Researcher: The target is actin-related protein 2/3 complex subunit 5-B.

Target sequence: MAKNTLSSRFRKVDIDEYDENKFVDDQLQEEPAEPQGPDEAEVDSLIRQGELLRAFQSALRNSPVNSKNQVAKERTQAIVLKVLTSFKSNEIEKAVNTLDPNGIDLLMKYIYKGFEKPTENSSAILLQWHEKAFVIGGLGSIVRVLTSRKTV

Starting minibinder: DDDDDVLRLLFRVASRTISELIIAAYYNDDDDVREIYYELIIEHIRFFSRLLIFILRQRRRRRRRNNQ

Predicted complex (target, then binder):
Amino acid sequence: MAKNTLSSRFRKVDIDEYDENKFVDDQLQEEPAEPQGPDEAEVDSLIRQGELLRAFQSALRNSPVNSKNQVAKERTQAIVLKVLTSFKSNEIEKAVNTLDPNGIDLLMKYIYKGFEKPTENSSAILLQWHEKAFVIGGLGSIVRVLTSRKTV
Amino acid sequence: DDDDDVLRLLFRVASRTISELIIAAYYNDDDDVREIYYELIIEHIRFFSRLLIFILRQRRRRRRRNNQ
Repeated sequence: MAKNTLSSRFRKVDIDEYDENKFVDDQLQEEPAEPQGPDEAEVDSLIRQGELLRAFQSALRNSPVNSKNQVAKERTQAIVLKVLTSFKSNEIEKAVNTLDPNGIDLLMKYIYKGFEKPTENSSAILLQWHEKAFVIGGLGSIVRVLTSRKTV
Repeated sequence: DDDDDVLRLLFRVASRTISELIIAAYYNDDDDVREIYYELIIEHIRFFSRLLIFILRQRRRRRRRNNQ
């Protein structure tokens, strides 16, 4: 438990040394270093304004990677998917090109999570996003995403 | 039609992704890395098979609605 972890408490892995003392505390809401997800109202407003590139960047901020808060993770997945499905096919490449390598990996994490639970409106667009993201991130991004413990 | 376009896209993405993983596994001398690539190939076959089944179910549902 605790991540396998131990101890009740910890790790993430595992080595308690370097961060375990700090790490243990918890489920306290005062651990603000754990991201709570993007600002949904901001993302929705940007979509309504037609500012899809800004909405895309906003949706990827504060992602609850490795968070224990499953509600925040599912809420964030829904927000990200809403943004991805708002793009037209010919706009996807430009959006992918705005990302740094960590952003590409994050996008791939959301794409693969979407593949696990297909919906009527998402499968085709997620395949298009995967195709464009793969051009930039290559196999390395796929390996990192699918072997990473830090999940979205 | 649109269903054929989605299927074509699925097979293009799956073919490219799985082929790249197979090539990486074939040319890698490190046994541990090659095993990772084999596991990723299996996972992608599973992902793309699930997507294919979903797309075919939606195609069947649309055909029923259109036959009304």

The structures and binding effects discussed here, however plausible, are computed predictions rather than measurements.

How would you characterise the effect of R12Y/V13L on the binder?

Modeller: Predicted binding is greatly impaired. On the binder's first helix, R12 forms a salt bridge with target E131, while V13 rests against target L127 and H130. In the variant the binder shifts, and neither new residue keeps a steady contact. Tyrosine lacks the positive charge and leucine may crowd the valine's space, so either could be responsible. The starting design remains the template, on which the next variant is built.

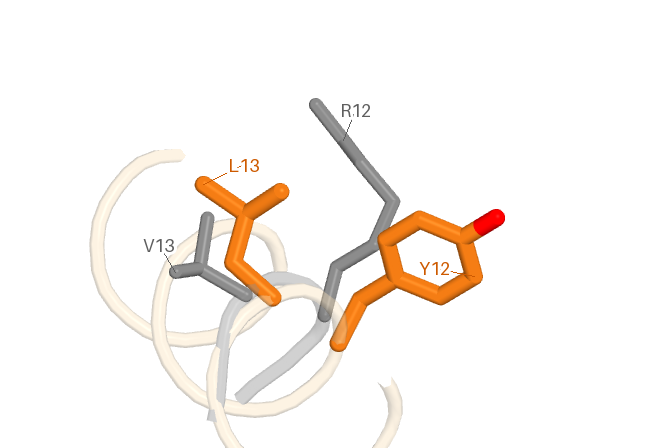
R12Y/V13L with the old binder overlaid on the new pose, old side chains gray and new ones orange; target residues, blue in other close-ups, are too distant to be drawn. Dashes in these pictures mark polar contacts in a single prediction; the text goes by what most predictions agree on, which may be fewer bonds.

Researcher: Would L40W/F47S compromise the binder's hold on the target?

Modeller: Yes, severely, according to the prediction. Both positions lie on the second helix, where L40 meets target V143 and L146, and F47 meets target Y112, E116 and L146. The variant cannot be placed reliably on the target. Tryptophan may be too bulky, and serine too small and polar, for this largely hydrophobic patch.

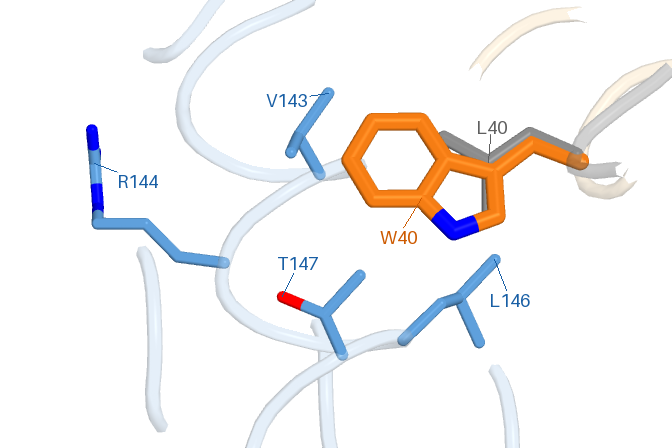
L40W overlaid on the earlier pose, with target V143, R144, L146 and T147.

Researcher: Give me a call on Y37Q/R50V: keep, cut, or indifferent?

Modeller: Cut; modelled binding is much worse. On the second helix, Y37 only grazes target V143, and Q37 has no stable partner. R50 brushes target F115 and E116, whereas V50 sits against target P118. These modest contact changes don't explain so large a loss.

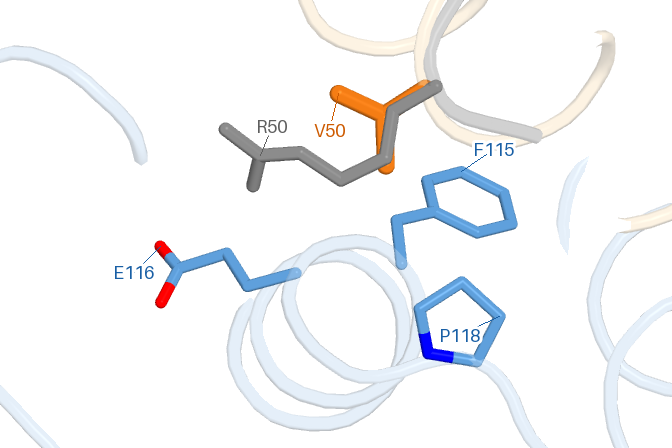
R50V with target F115, E116 and P118.

Researcher: Following Y37K/Q58M, how does the binder compare with the template?

Modeller: It is predicted to bind worse. K37 loses the tyrosine's faint contact with target V143. Farther along the second helix, M58 lies against target E120 as the glutamine does, and binder R62 gains a salt bridge to that glutamate, yet the variant still falls behind. Both variants replacing Y37 suffer, so its ring may matter more than its contacts suggest, though neither isolates it.

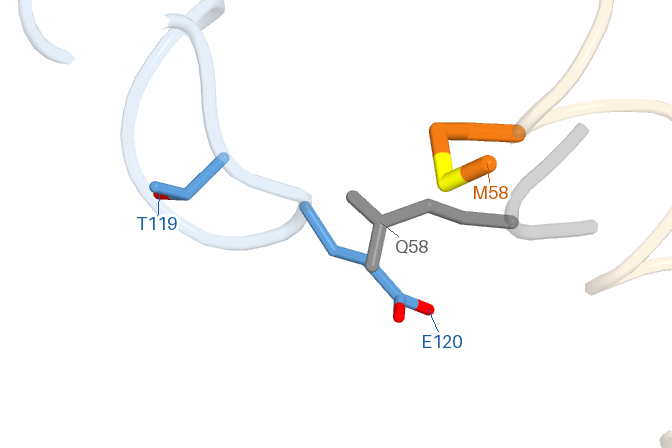
Q58M with target T119 and E120.

Researcher: Which binds more tightly, the H44L/Q58Y variant or the template?

Modeller: The template, by a wide predicted margin. H44, on the second helix, both presses against target Y112 and hydrogen-bonds to it, while Q58 touches target E120. The variant adopts a different pose in which neither L44 nor Y58 holds a contact. Leucine cannot make the histidine's hydrogen bond, which is a plausible cause, although Q58Y may contribute.

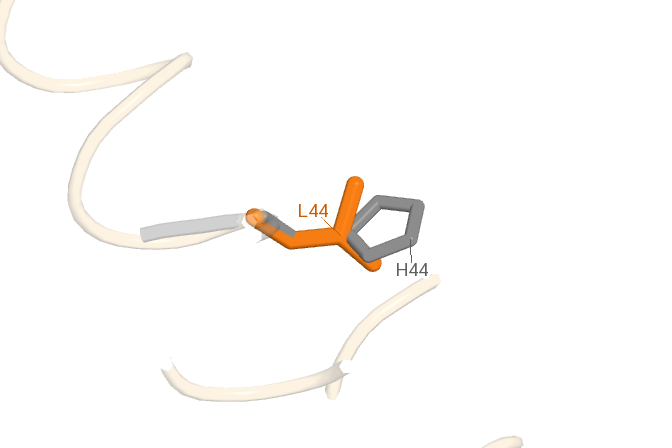
H44L with the old binder overlaid on the new pose and no target residue near enough to draw.

Researcher: Suppose R12D/E20D were introduced. What would happen to binding?

Modeller: It would be expected to weaken sharply, and no dependable pose emerges. D12 puts a negative charge where arginine pairs with target E131, probably turning attraction into repulsion. E20, also on the first helix, lies against target F134 and L139. Aspartate keeps its charge but is one carbon shorter and may not reach them.

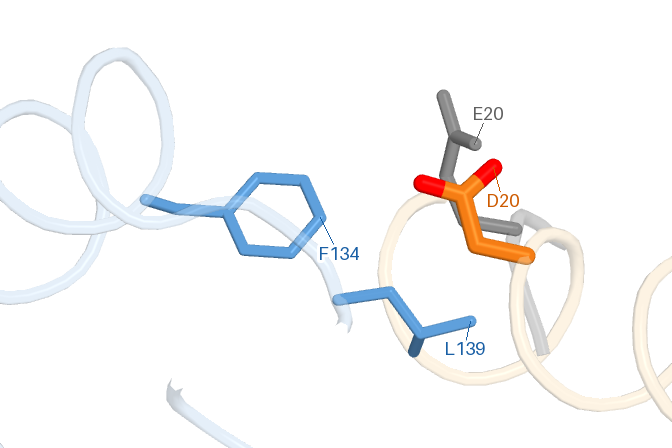
E20D with target F134 and L139.

Researcher: Characterise the binding outcome of L9I/R50Y.

Modeller: Computed binding is impaired. L9, on the first helix, fits against target A124, L127 and Q128. Isoleucine keeps the last two but loses A124, perhaps because it branches closer to the backbone. Y50 settles against target P118 in place of the arginine's glancing contacts. The two effects can't be separated here.

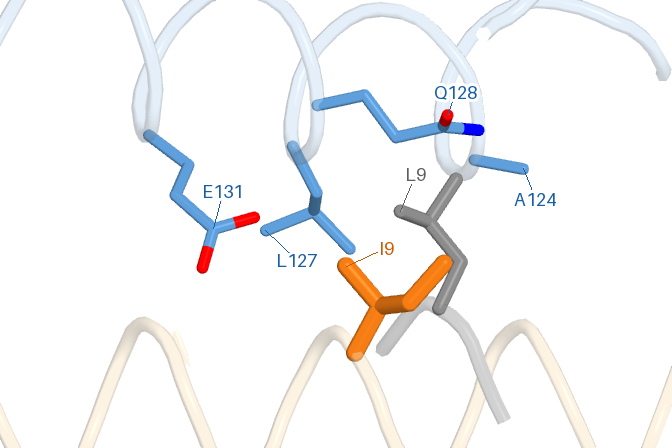
L9I with target A124, L127, Q128 and E131.

Researcher: Is L9A/L21N likely to loosen the binder's hold?

Modeller: Yes, the predicted hold is far weaker, and the binder's placement becomes uncertain. Two leucines leave the first helix at once. Alanine has little reach toward target A124, L127 and Q128, and asparagine brings a polar amide where L21 meets target L139. Losing hydrophobic contact at two separate points along the helix is a reasonable explanation.

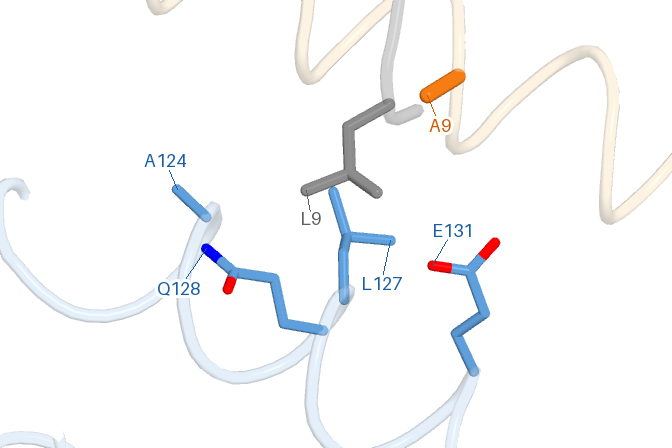
L9A overlaid on the earlier pose, with target A124, L127, Q128 and E131.

Researcher: Keep, cut, or indifferent on L9Q/L40Y?

Modeller: Cut; predicted binding worsens. Q9 still touches target L127 and hydrogen-bonds to its backbone and to target E131, but gives up target A124 and Q128. Y40 keeps the leucine's partners and adds target T147. Elsewhere, binder H44 gains target L146 as binder F47 loses it, and binder E20 loses target L139. The new hydrogen bonds may not repay the lost packing and the cost of stripping water from polar groups.

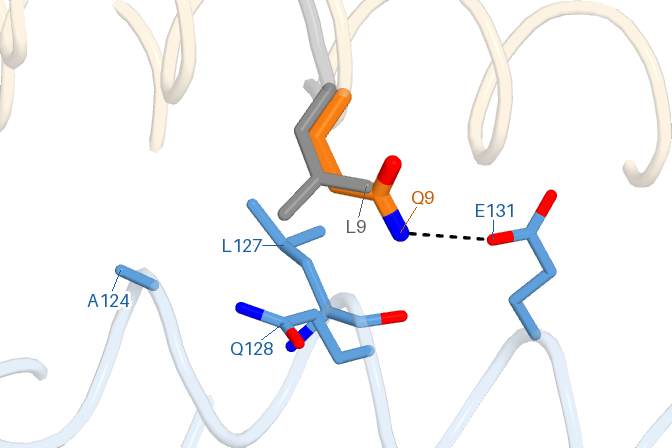
L9Q with target A124, L127, Q128 and E131.

Researcher: After I36L/E43F, how does binding compare with the template's?

Modeller: It is predicted to be far better. On the second helix, I36 only skims target T147, and E43 only skims target L146. Now L36 sits properly against T147, and F43 engages target Y112 and L146, although binder F47 loses its contact with L146. An aromatic ring probably suits this nonpolar surface better than a carboxylate, and leucine favors a helix more than isoleucine does. Both substitutions go forward in the new template.

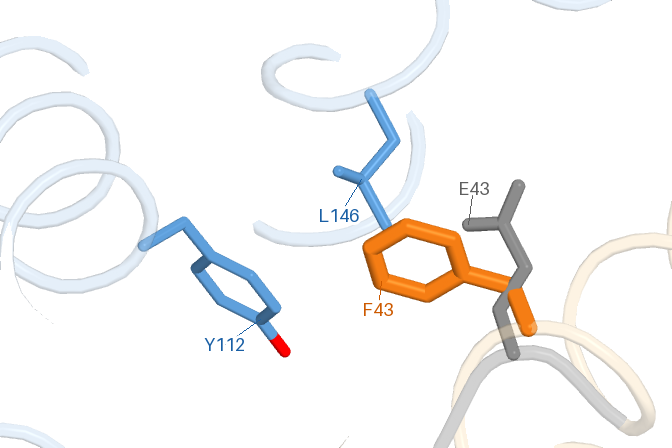
E43F with target Y112 and L146.

Researcher: Compare L9V/F48D with this new template: which binds more tightly?

Modeller: The template is expected to, by far; the variant has no trustworthy pose. Valine shortens the side chain that meets target L127 and Q128. F48, on the second helix, has no lasting target contact, so any harm from aspartate there may come through destabilizing the binder's own fold.

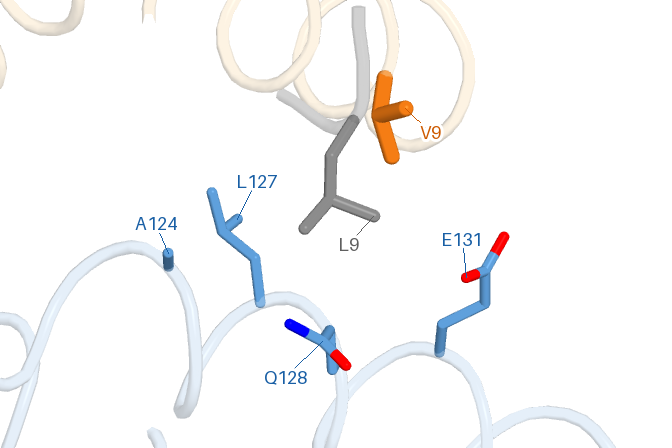
L9V overlaid on the earlier pose, with target A124, L127, Q128 and E131.

Researcher: If R16Y/R62K were introduced, what would happen?

Modeller: Predicted binding would hardly change. On the first helix, R16 leans on target F134. Y16 keeps that contact, adds target H130 and E131, and hydrogen-bonds to H130 and the backbone of E131. On the second helix, R62's salt bridge to target E120 dwindles to a faint touch with lysine. A gain and a loss may cancel, or both may be minor. The template stays.

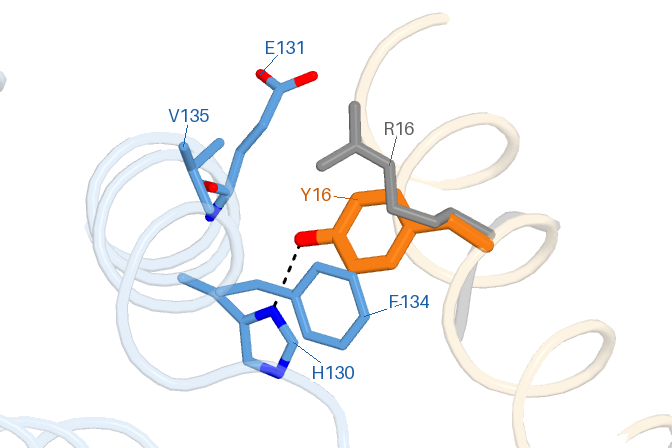
R16Y with target H130, E131, F134 and V135.

Researcher: How would you characterise R16L/R50H?

Modeller: Modelled binding is essentially unchanged. L16 gives up the arginine's contact with target F134, and position 50 has no steady partner in either this template or the variant. That suggests neither arginine is essential here. Neither substitution is carried forward.

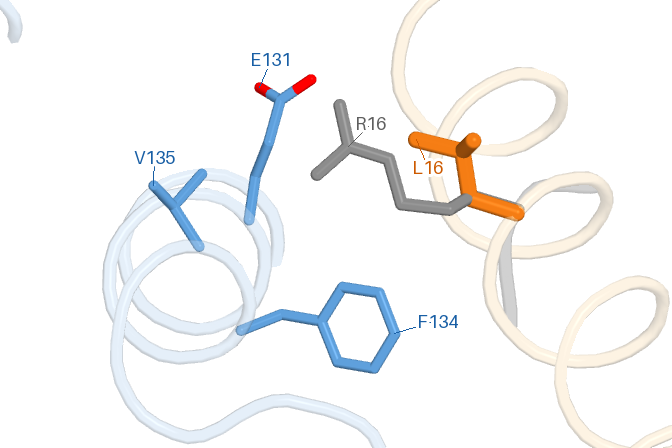
R16L with target E131, F134 and V135.

Researcher: Would D32S/F43N compromise the hold?

Modeller: Yes, the predicted loss is large. N43 keeps neither of the phenylalanine's contacts with target Y112 and L146. Binder F47 regains target L146 but loses target F115. Earlier on the second helix, S32 drops only the aspartate's marginal contact with target R9. Removing the ring therefore looks the likelier cause, though the pair doesn't prove it.

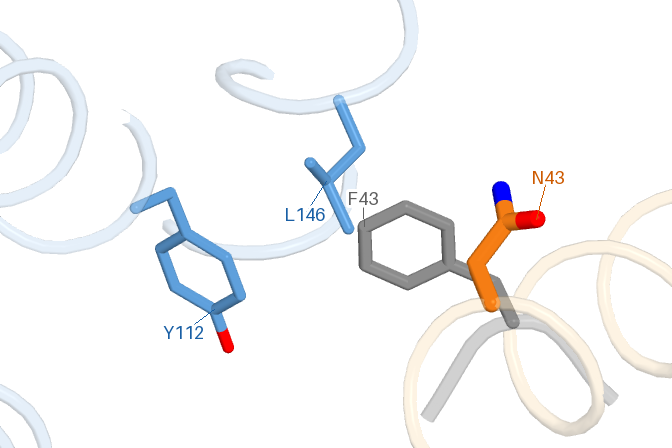
F43N with target Y112 and L146.

Researcher: What is your call on F47M/I55F: keep, cut, or indifferent?

Modeller: Keep; predicted binding improves. Flexible, nonpolar M47 retains the phenylalanine's contacts with target Y112 and F115. Two turns along the second helix, I55 has no consistent partner, whereas F55 reaches target S123 and L127, while binder L51 loses contact with L127. The ring's longer reach may explain the gain, but the substitutions come together, and both enter the template.

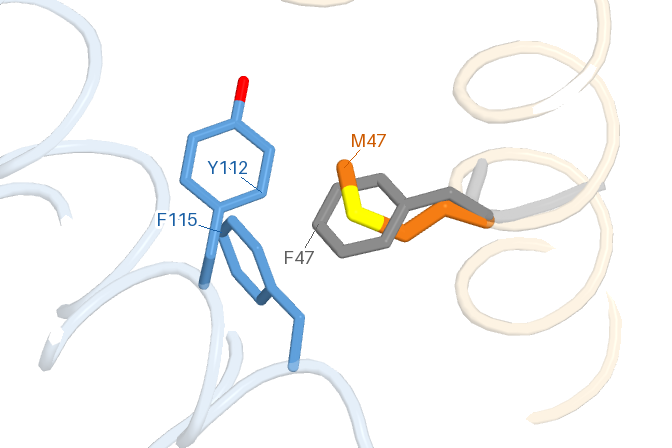
F47M with target Y112 and F115.

Researcher: Following M47L/Q58R, how does the binder compare?

Modeller: It is predicted to bind comparably. L47 touches target Y112 and F115 just as methionine does, suggesting that this position accepts more than one nonpolar shape. R58 makes fuller contact with target E120 than the glutamine's light touch, with no evident net benefit. The template is unchanged.

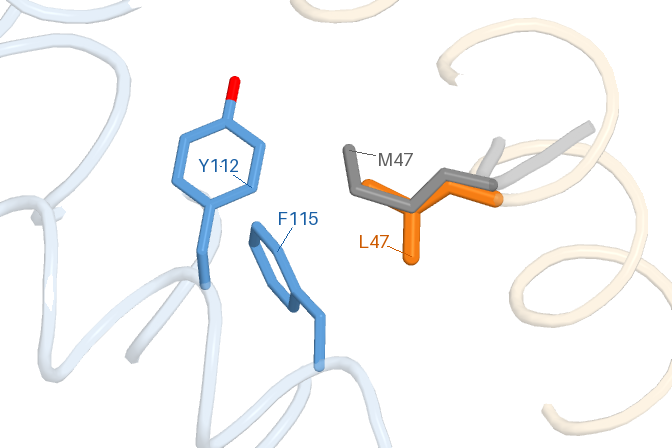
M47L with target Y112 and F115.

Researcher: Which design is best overall?

Modeller: The one carrying I36L/E43F/F47M/I55F. It is predicted to bind far better than the starting design, with a confidently modelled interface.

Final sequence: DDDDDVLRLLFRVASRTISELIIAAYYNDDDDVRELYYELIIFHIRMFSRLLIFFLRQRRRRRRRNNQ

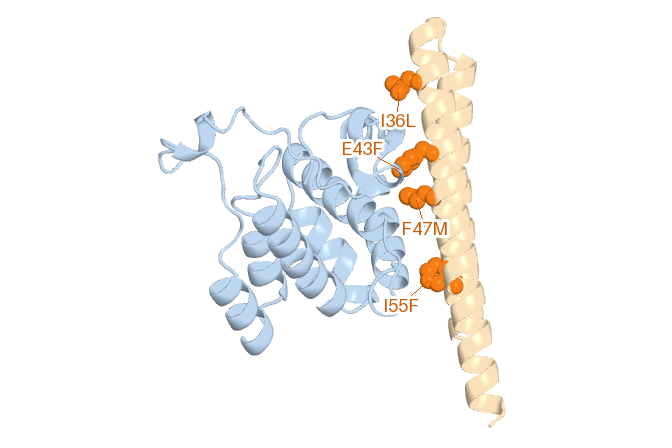
The final complex, with the target pale blue, the binder pale orange and the I36L/E43F/F47M/I55F side chains as orange spheres.

Researcher: What does this target want from a binder?

Modeller: The predictions favor broad hydrophobic coverage from two helices. On the binder's second helix, that means leucines at 36 and 40 against target V143, L146 and T147, an aromatic ring at 43 against target Y112 and L146, and a sizeable nonpolar residue at 47 against target Y112 and F115. Binder L51 and F54 extend onto the target loop around P118, and F55 reaches target S123 and L127.

On the first helix, binder L9, L10 and V13 gather around target L127, with V6 on target A124 and E20 and L21 on target L139. Leucine looks safest at 9, since every variant replacing it fares worse, though always alongside another substitution. The polar links to preserve are binder R12 to target E131 and binder H44 to target Y112. Binder positions 16, 50 and 58 appear more tolerant in the later templates.

The predictions argue against small polar or charged replacements for hydrophobic residues, even ones making little target contact, and against reversing the charge at 12. Extra bulk at 13 or 40 also looks risky. All of this is inferred from paired substitutions, but the predicted gains accompany new nonpolar packing, while the variants that add hydrogen bonds bring no improvement.